User: The target is a bAvd-like domain-containing protein from Desulfobacterales: MTLQTGDIHALTRVYDLLLWIIPVLEKYPKTQKFLLADRIETGLLDIQDLLLQAVYTKQKLQALHQSNMRLEQIRFLIRLSKDLRFLGLKQYEHASGRVDEIGREIGGWIRHCRGRETQ
The starting binder is a nanobody, numbered sequentially like the target: DVQLQESGGGSVQAGGSLTLSCTASGLDLRFFILGWYRQAPGKERELIATISARGKTIYKDSVQGRFIITRDNTGDNTKSTVTLQMNRLKPEDTAVYYCNTLVFPYIEHTWGQGTRVTVSS

The predicted pose of the binder on its target:
């Protein structure tokens, strides 16, 4: 098994977001740490686990699609954080942009897998 | 700086066991993915086992069921010990074993010397 460049890019984007967002999440009101902050952190770690699974399995598409589903849940929670004013507008725009970047990397990975299947 | 150091290699007869160890430091390891790679003579380096930040383990088919990766972080998550328990070793497992991360830019420049494993028939 050999790592593909796209595999490492997706994992790197998730790691970068975790590193940036955790200090931000730590500042949420205590009551929201269990409802929002923990769910965002856990969701990103779930995506990390799914992308690692995709590296190793022949049936990569299931794990990649599950990653996308989790990413959409995280996008929703980040939007909710902004609406509840736990994130400022610039923080929301930054987090949303990083989520978009992760989505593009996963989407590219999915396209690569489908292309190899049709060859 | 990220630092990764492997140890525990040696010679063993087929069917035997070895335990490799890797110490990792230099980053906030709460989110840092670690893996074991190996490179047999004349072959490309290959990823054989990973362990996620939360301890999820995934293995290459050729080592599944024989190798067990574990990790133990310090309480402040500044250092990690990653272990590879290798059971029922085969001559084809002969290689230099390395630990590293799966993220840029660190994967490009944190390769250590590795630890050599030799499995005799």

Advisor: The structures and effects described here all come from computational prediction, with no binding measurements behind them.

User: The first trial is K56N in the binder's CDR2, where the lysine lies against the target's D49. Is it predicted to be harmful or helpful?

Advisor: Harmful, apparently, and greatly so. The variant cannot be placed reliably on the target, so its contacts are unknown. Asparagine may be too short and polar to replace the lysine's hydrocarbon stem. The starting design remains the incumbent, the best so far.

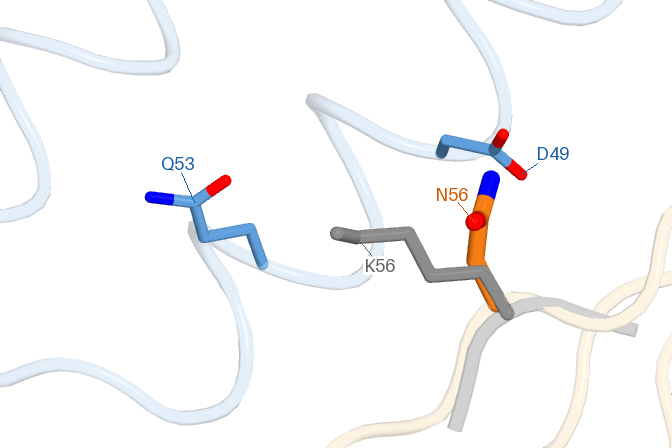
K56N overlaid on the earlier pose near target D49 and Q53, with the old side chain gray, the new one orange and target residues blue. Only one of the repeated predictions is pictured each time, with dashes for its possible hydrogen bonds; some don't hold up in repeat predictions, and the text doesn't count them.

User: I33 in CDR1 rests against target Q48 and L52. Hypothetically, would I33Q make the binder worse or better?

Advisor: Much worse, by prediction, and no dependable binding arrangement emerges. A polar amide is probably a poor partner for the target's greasy L52. I33 stays.

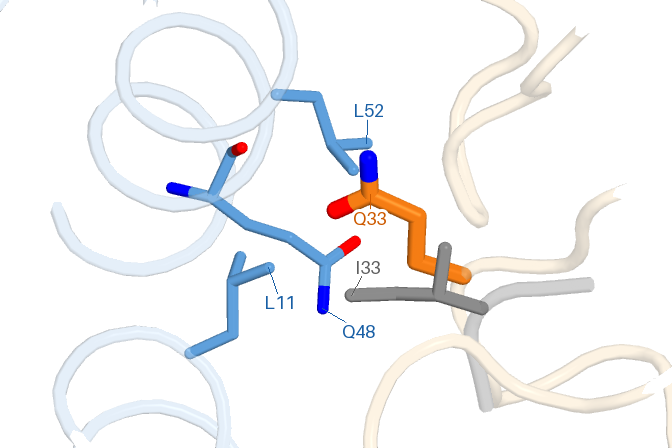
I33Q overlaid on the earlier pose, with target L11, Q48 and L52.

User: Next door, the binder's F32 touches target Y15. If F32A were made, would binding suffer?

Advisor: No, predicted binding would actually improve. Alanine only grazes Y15, but the binder's D28 gains a backbone hydrogen bond to that tyrosine, F31 reaches target L19 and I107 reaches target I8. Binder K60 loses target M1. Removing the ring may let the neighboring loops settle closer. F32A joins the incumbent.

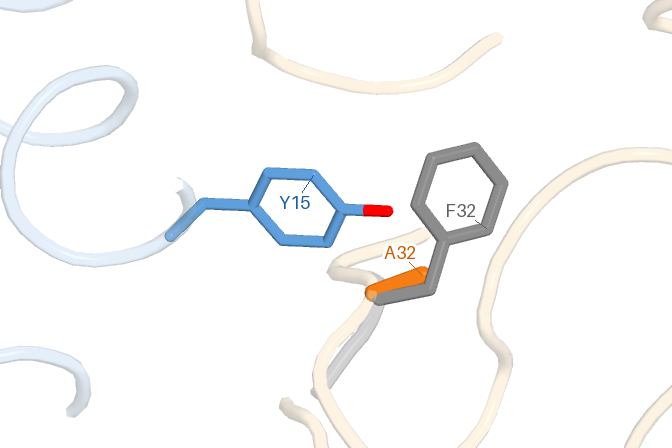
F32A beside target Y15.

User: Y59 in CDR2 only brushes target Y56. If the binder carried Y59S, would its binding get stronger?

Advisor: No, it is expected to weaken sharply instead, with no trustworthy placement on the target. So faint a contact does not explain the loss; perhaps the tyrosine supports the nanobody's own structure. Y59 is kept.

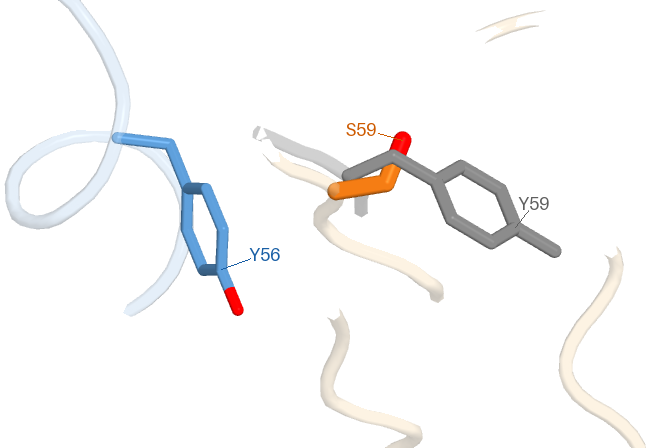
Y59S overlaid on the earlier pose, with target Y56.

User: D28 in CDR1 has that backbone hydrogen bond to target Y15 and also touches L19. Is D28F harmful or helpful?

Advisor: Helpful, according to the prediction. Phenylalanine keeps the L19 contact without the hydrogen bond, while binder F31 loses target L18 and L19, and binder Y37 loses target L3. A nonpolar ring likely suits the leucine better than a charged carboxylate does, enough to outweigh those losses. D28F is carried forward.

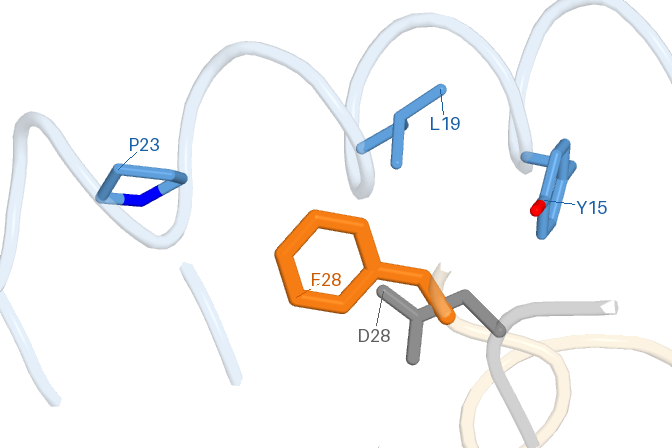
D28F with target Y15, L19 and P23.

User: The binder's S52, in CDR2, hydrogen-bonds to target D49. Would S52R make it worse at binding or better?

Advisor: Far worse, in the model, which finds no convincing arrangement for the complex. Arginine could in principle pair with aspartate, but it is probably too large for the space serine occupies. The substitution is dropped.

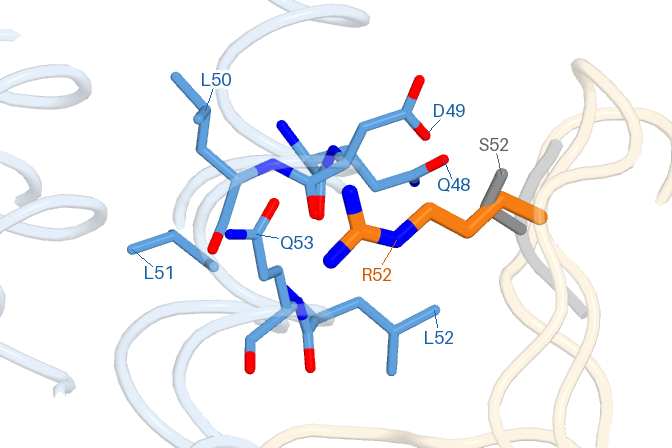
S52R overlaid on the earlier pose, with target Q48 through Q53.

User: I58 in CDR2 sits against target L52 and Y56. If I58L were made, would binding suffer?

Advisor: No, computed binding would improve. Leucine touches the same residues, and the binder's T50 recovers a hydrogen bond to target Y56 that it had at the start. Moving the side chain's branch outward may give a better fit around the tyrosine. I58L enters the incumbent.

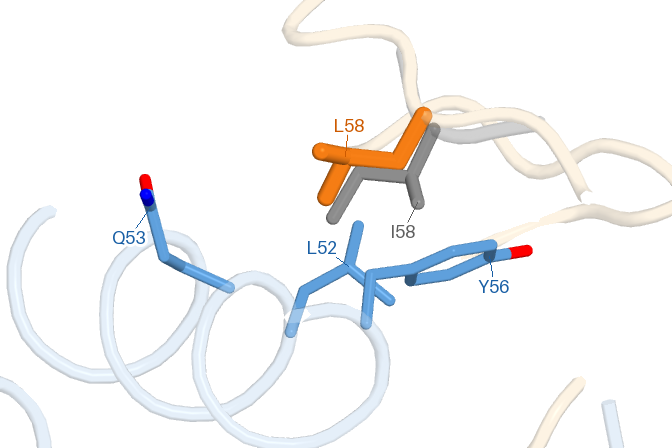
I58L with target L52, Q53 and Y56.

User: Back to the binder's S52 and its hydrogen bond with target D49. With S52N, would binding get stronger?

Advisor: No, the prediction is that it would weaken greatly, and the variant's position on the target is uncertain. Asparagine can donate hydrogen bonds too, so the site seems to depend on serine's size and geometry as well as polarity. S52 stays.

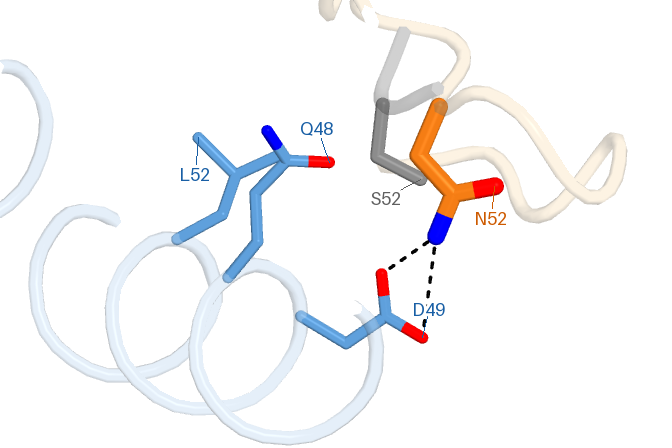
S52N with target Q48, D49 and L52.

User: The binder's K56 still lies against target D49. Is K56L harmful or helpful?

Advisor: Helpful, it appears from the model. Leucine touches both D49 and Q53. Binder L58 adds a contact with target Q53 and a backbone hydrogen bond to target Y56, and framework L47 reaches target M1. Together with the asparagine result, this suggests that the position wants hydrocarbon bulk and needs no positive charge, despite the nearby acid. K56L is adopted.

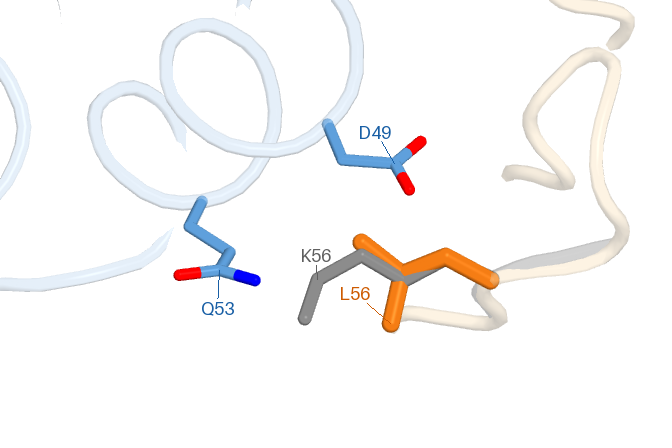
K56L with target D49 and Q53.

User: Hypothetically, would S52G, which removes the binder side chain bonded to target D49, make binding worse or better?

Advisor: Much worse, as predicted. Glycine hardly reaches target D49 and L52. Binder T50 and A53 lose their backbone hydrogen bonds to target Y56 and Q48, respectively, and L47 loses target L3, although V103 gains target L11. With smaller and larger replacements all faring badly, serine's compact hydroxyl seems to hold CDR2 in register. The incumbent stands.

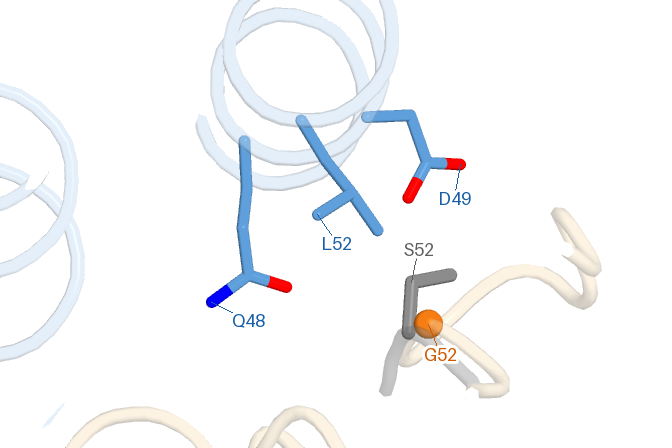
S52G with target Q48, D49 and L52.

User: The binder's L58 now touches target L52, Q53 and Y56, with a backbone hydrogen bond to the tyrosine. If L58P were made, would binding suffer?

Advisor: No, it is expected to hold about steady. Proline keeps the L52 and Y56 contacts but loses Q53 and the hydrogen bond, and binder A32 loses target Y15. In possible compensation, binder R30 forms a salt bridge with target E41, F31 touches target L18 and L47 touches target Y56. With no clear gain, L58 remains.

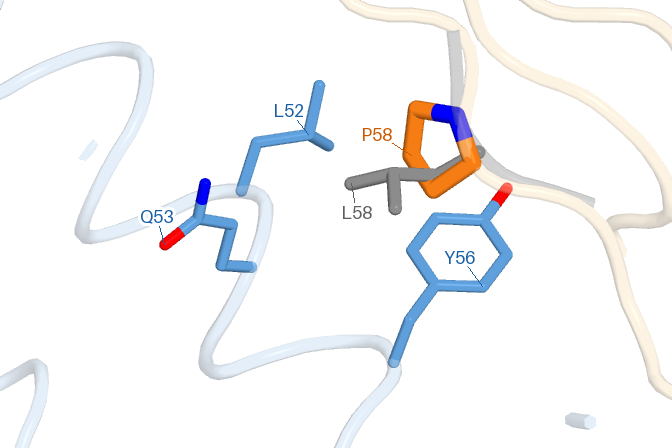
L58P with target L52, Q53 and Y56.

User: T50 in CDR2 contacts target L52 and Y56, hydrogen-bonding to the latter through both side chain and backbone. If the binder carried T50I, would binding get stronger?

Advisor: No, modelled binding would fall steeply, and the binder shifts on the target. Isoleucine touches target M1 and Y56 without either hydrogen bond. Binder L56 and L58 lose target Q53, and L58 loses its backbone bond. New contacts, from F31 to target E41 and L45 and from L56 to target L52, do not make up for this. Threonine's hydroxyl and modest size probably anchor the original arrangement, and T50 stays.

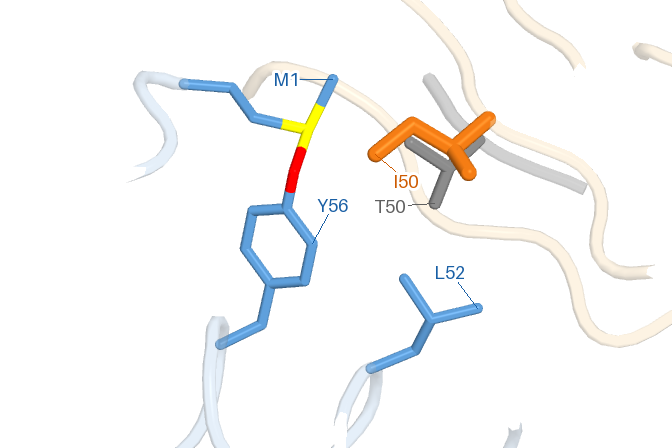
T50I with target M1, L52 and Y56.

User: In CDR3, F104 leans on target I8 and H9 and makes a backbone hydrogen bond to T12. Is F104G harmful or helpful?

Advisor: Harmful, going by the prediction. Glycine loses those interactions and just skims target Y15. Binder V103 gains target L11, but A32 loses target Y15, L58 loses target Q53 and T50 loses its backbone bond to target Y56. Glycine's flexibility may unsettle the loop, with effects across the interface. F104 is retained.

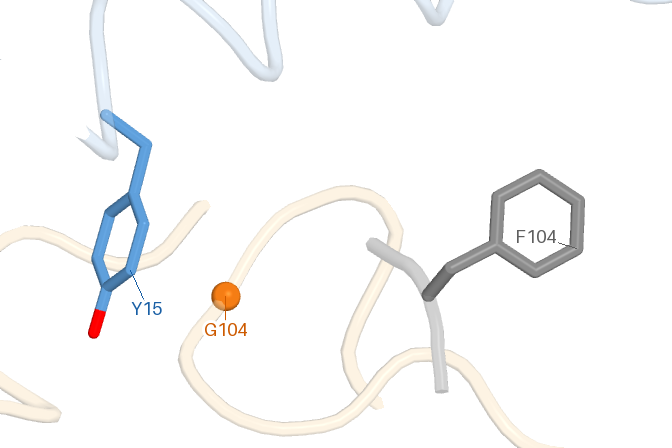
F104G near target Y15, with the old binder overlaid on the new pose.

User: The binder's Y59 still only grazes target Y56. Would Y59S, tried again on the current incumbent, make binding worse or better?

Advisor: Far worse again, by prediction, with no reliable placement. The intervening substitutions have not made the tyrosine dispensable, which fits a structural role without proving one. Y59 stays.

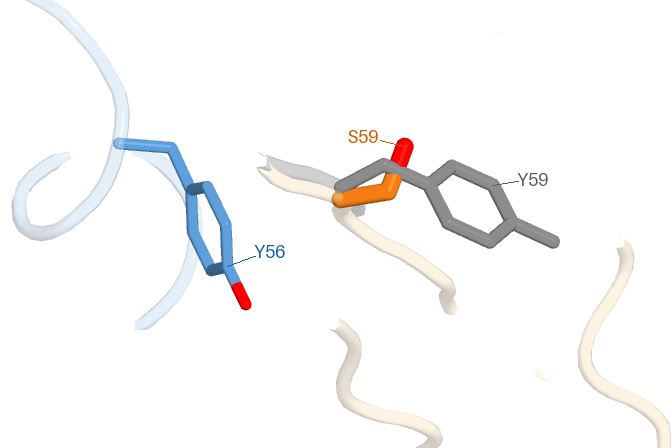
Y59S overlaid on the incumbent's pose, with target Y56.

User: Return to the binder's F104, with its ring on target I8 and H9 and its backbone bonded to T12. If F104S were made, would binding suffer?

Advisor: No, predicted binding would hold roughly steady. Serine gives up I8 and H9 but keeps the backbone bond to T12. Binder F31 gains target L18, while L47 loses target M1. Set beside glycine, this suggests that the backbone's shape and hydrogen bond matter more than the ring. The incumbent keeps F104.

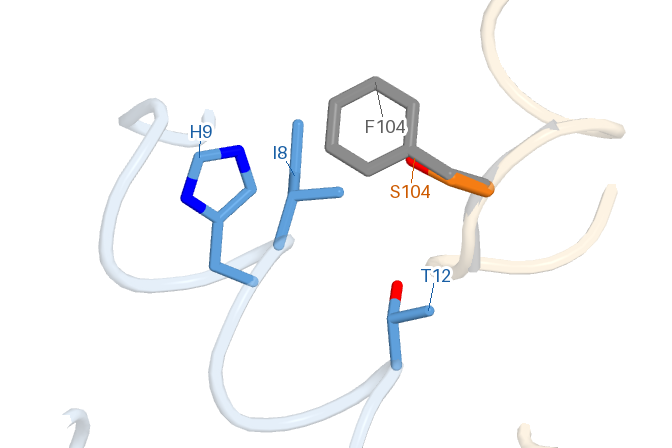
F104S with target I8, H9 and T12.

User: F28 in CDR1 rests on target L19. If the binder carried F28M, would its binding get stronger?

Advisor: No, it is computed to stay about the same. Methionine keeps the L19 contact and restores the backbone hydrogen bond to target Y15. Either nonpolar side chain seems to serve, so aromaticity looks unnecessary. F28 remains.

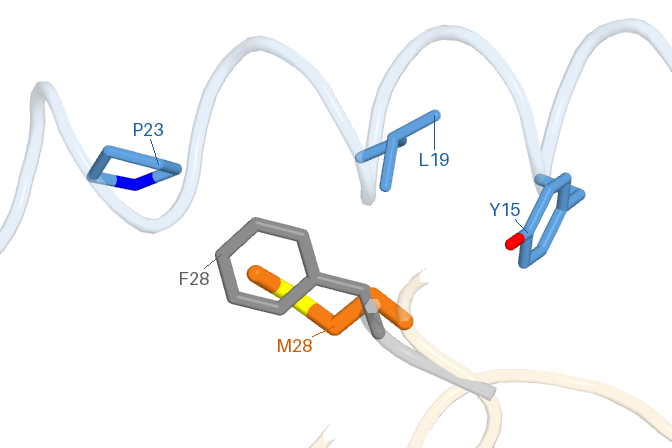
F28M with target Y15, L19 and P23.

User: Which design comes out best overall?

Advisor: The incumbent carrying D28F, F32A, K56L and I58L. It is predicted to bind far better than the starting design, and its interface is modelled with confidence.

Its sequence is: DVQLQESGGGSVQAGGSLTLSCTASGLFLRFAILGWYRQAPGKERELIATISARGLTLYKDSVQGRFIITRDNTGDNTKSTVTLQMNRLKPEDTAVYYCNTLVFPYIEHTWGQGTRVTVSS

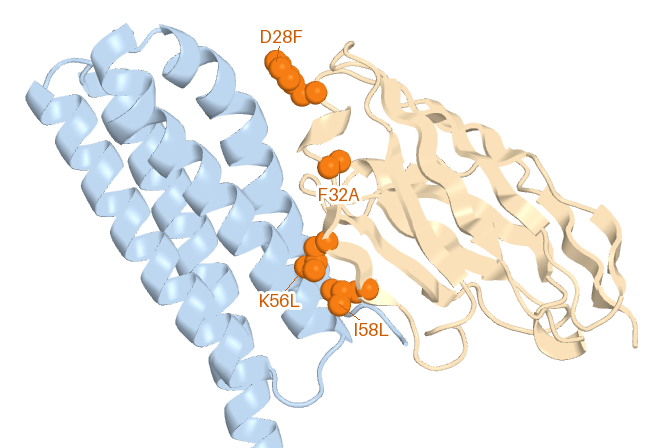
The final complex, with the target pale blue, the binder pale orange and the side chains that differ from the start as orange spheres.

User: What does this target want from a binder?

Advisor: The predictions favor small hydrogen-bonding residues set among nonpolar ones against the target helix running from L45 to Y56. Binder T50 bonds to target Y56 and S52 to target D49, while I33 covers target L11, Q48 and L52. Leucine is favored at binder positions 56 and 58, though proline does about as well at 58. Binder R54 forms salt bridges with target D46 and D49, but no trial tests its importance.

Along the target's I8 to L19 stretch, the predictions favor phenylalanine or methionine at binder position 28, a small alanine at 32, and a residue at 104 that preserves the backbone bond to target T12.

They argue against polar amides at binder positions 33 and 56, glycine at 104, isoleucine at 50, and any of the tested replacements for S52. They also favor keeping the binder's Y59, however little of the target it touches.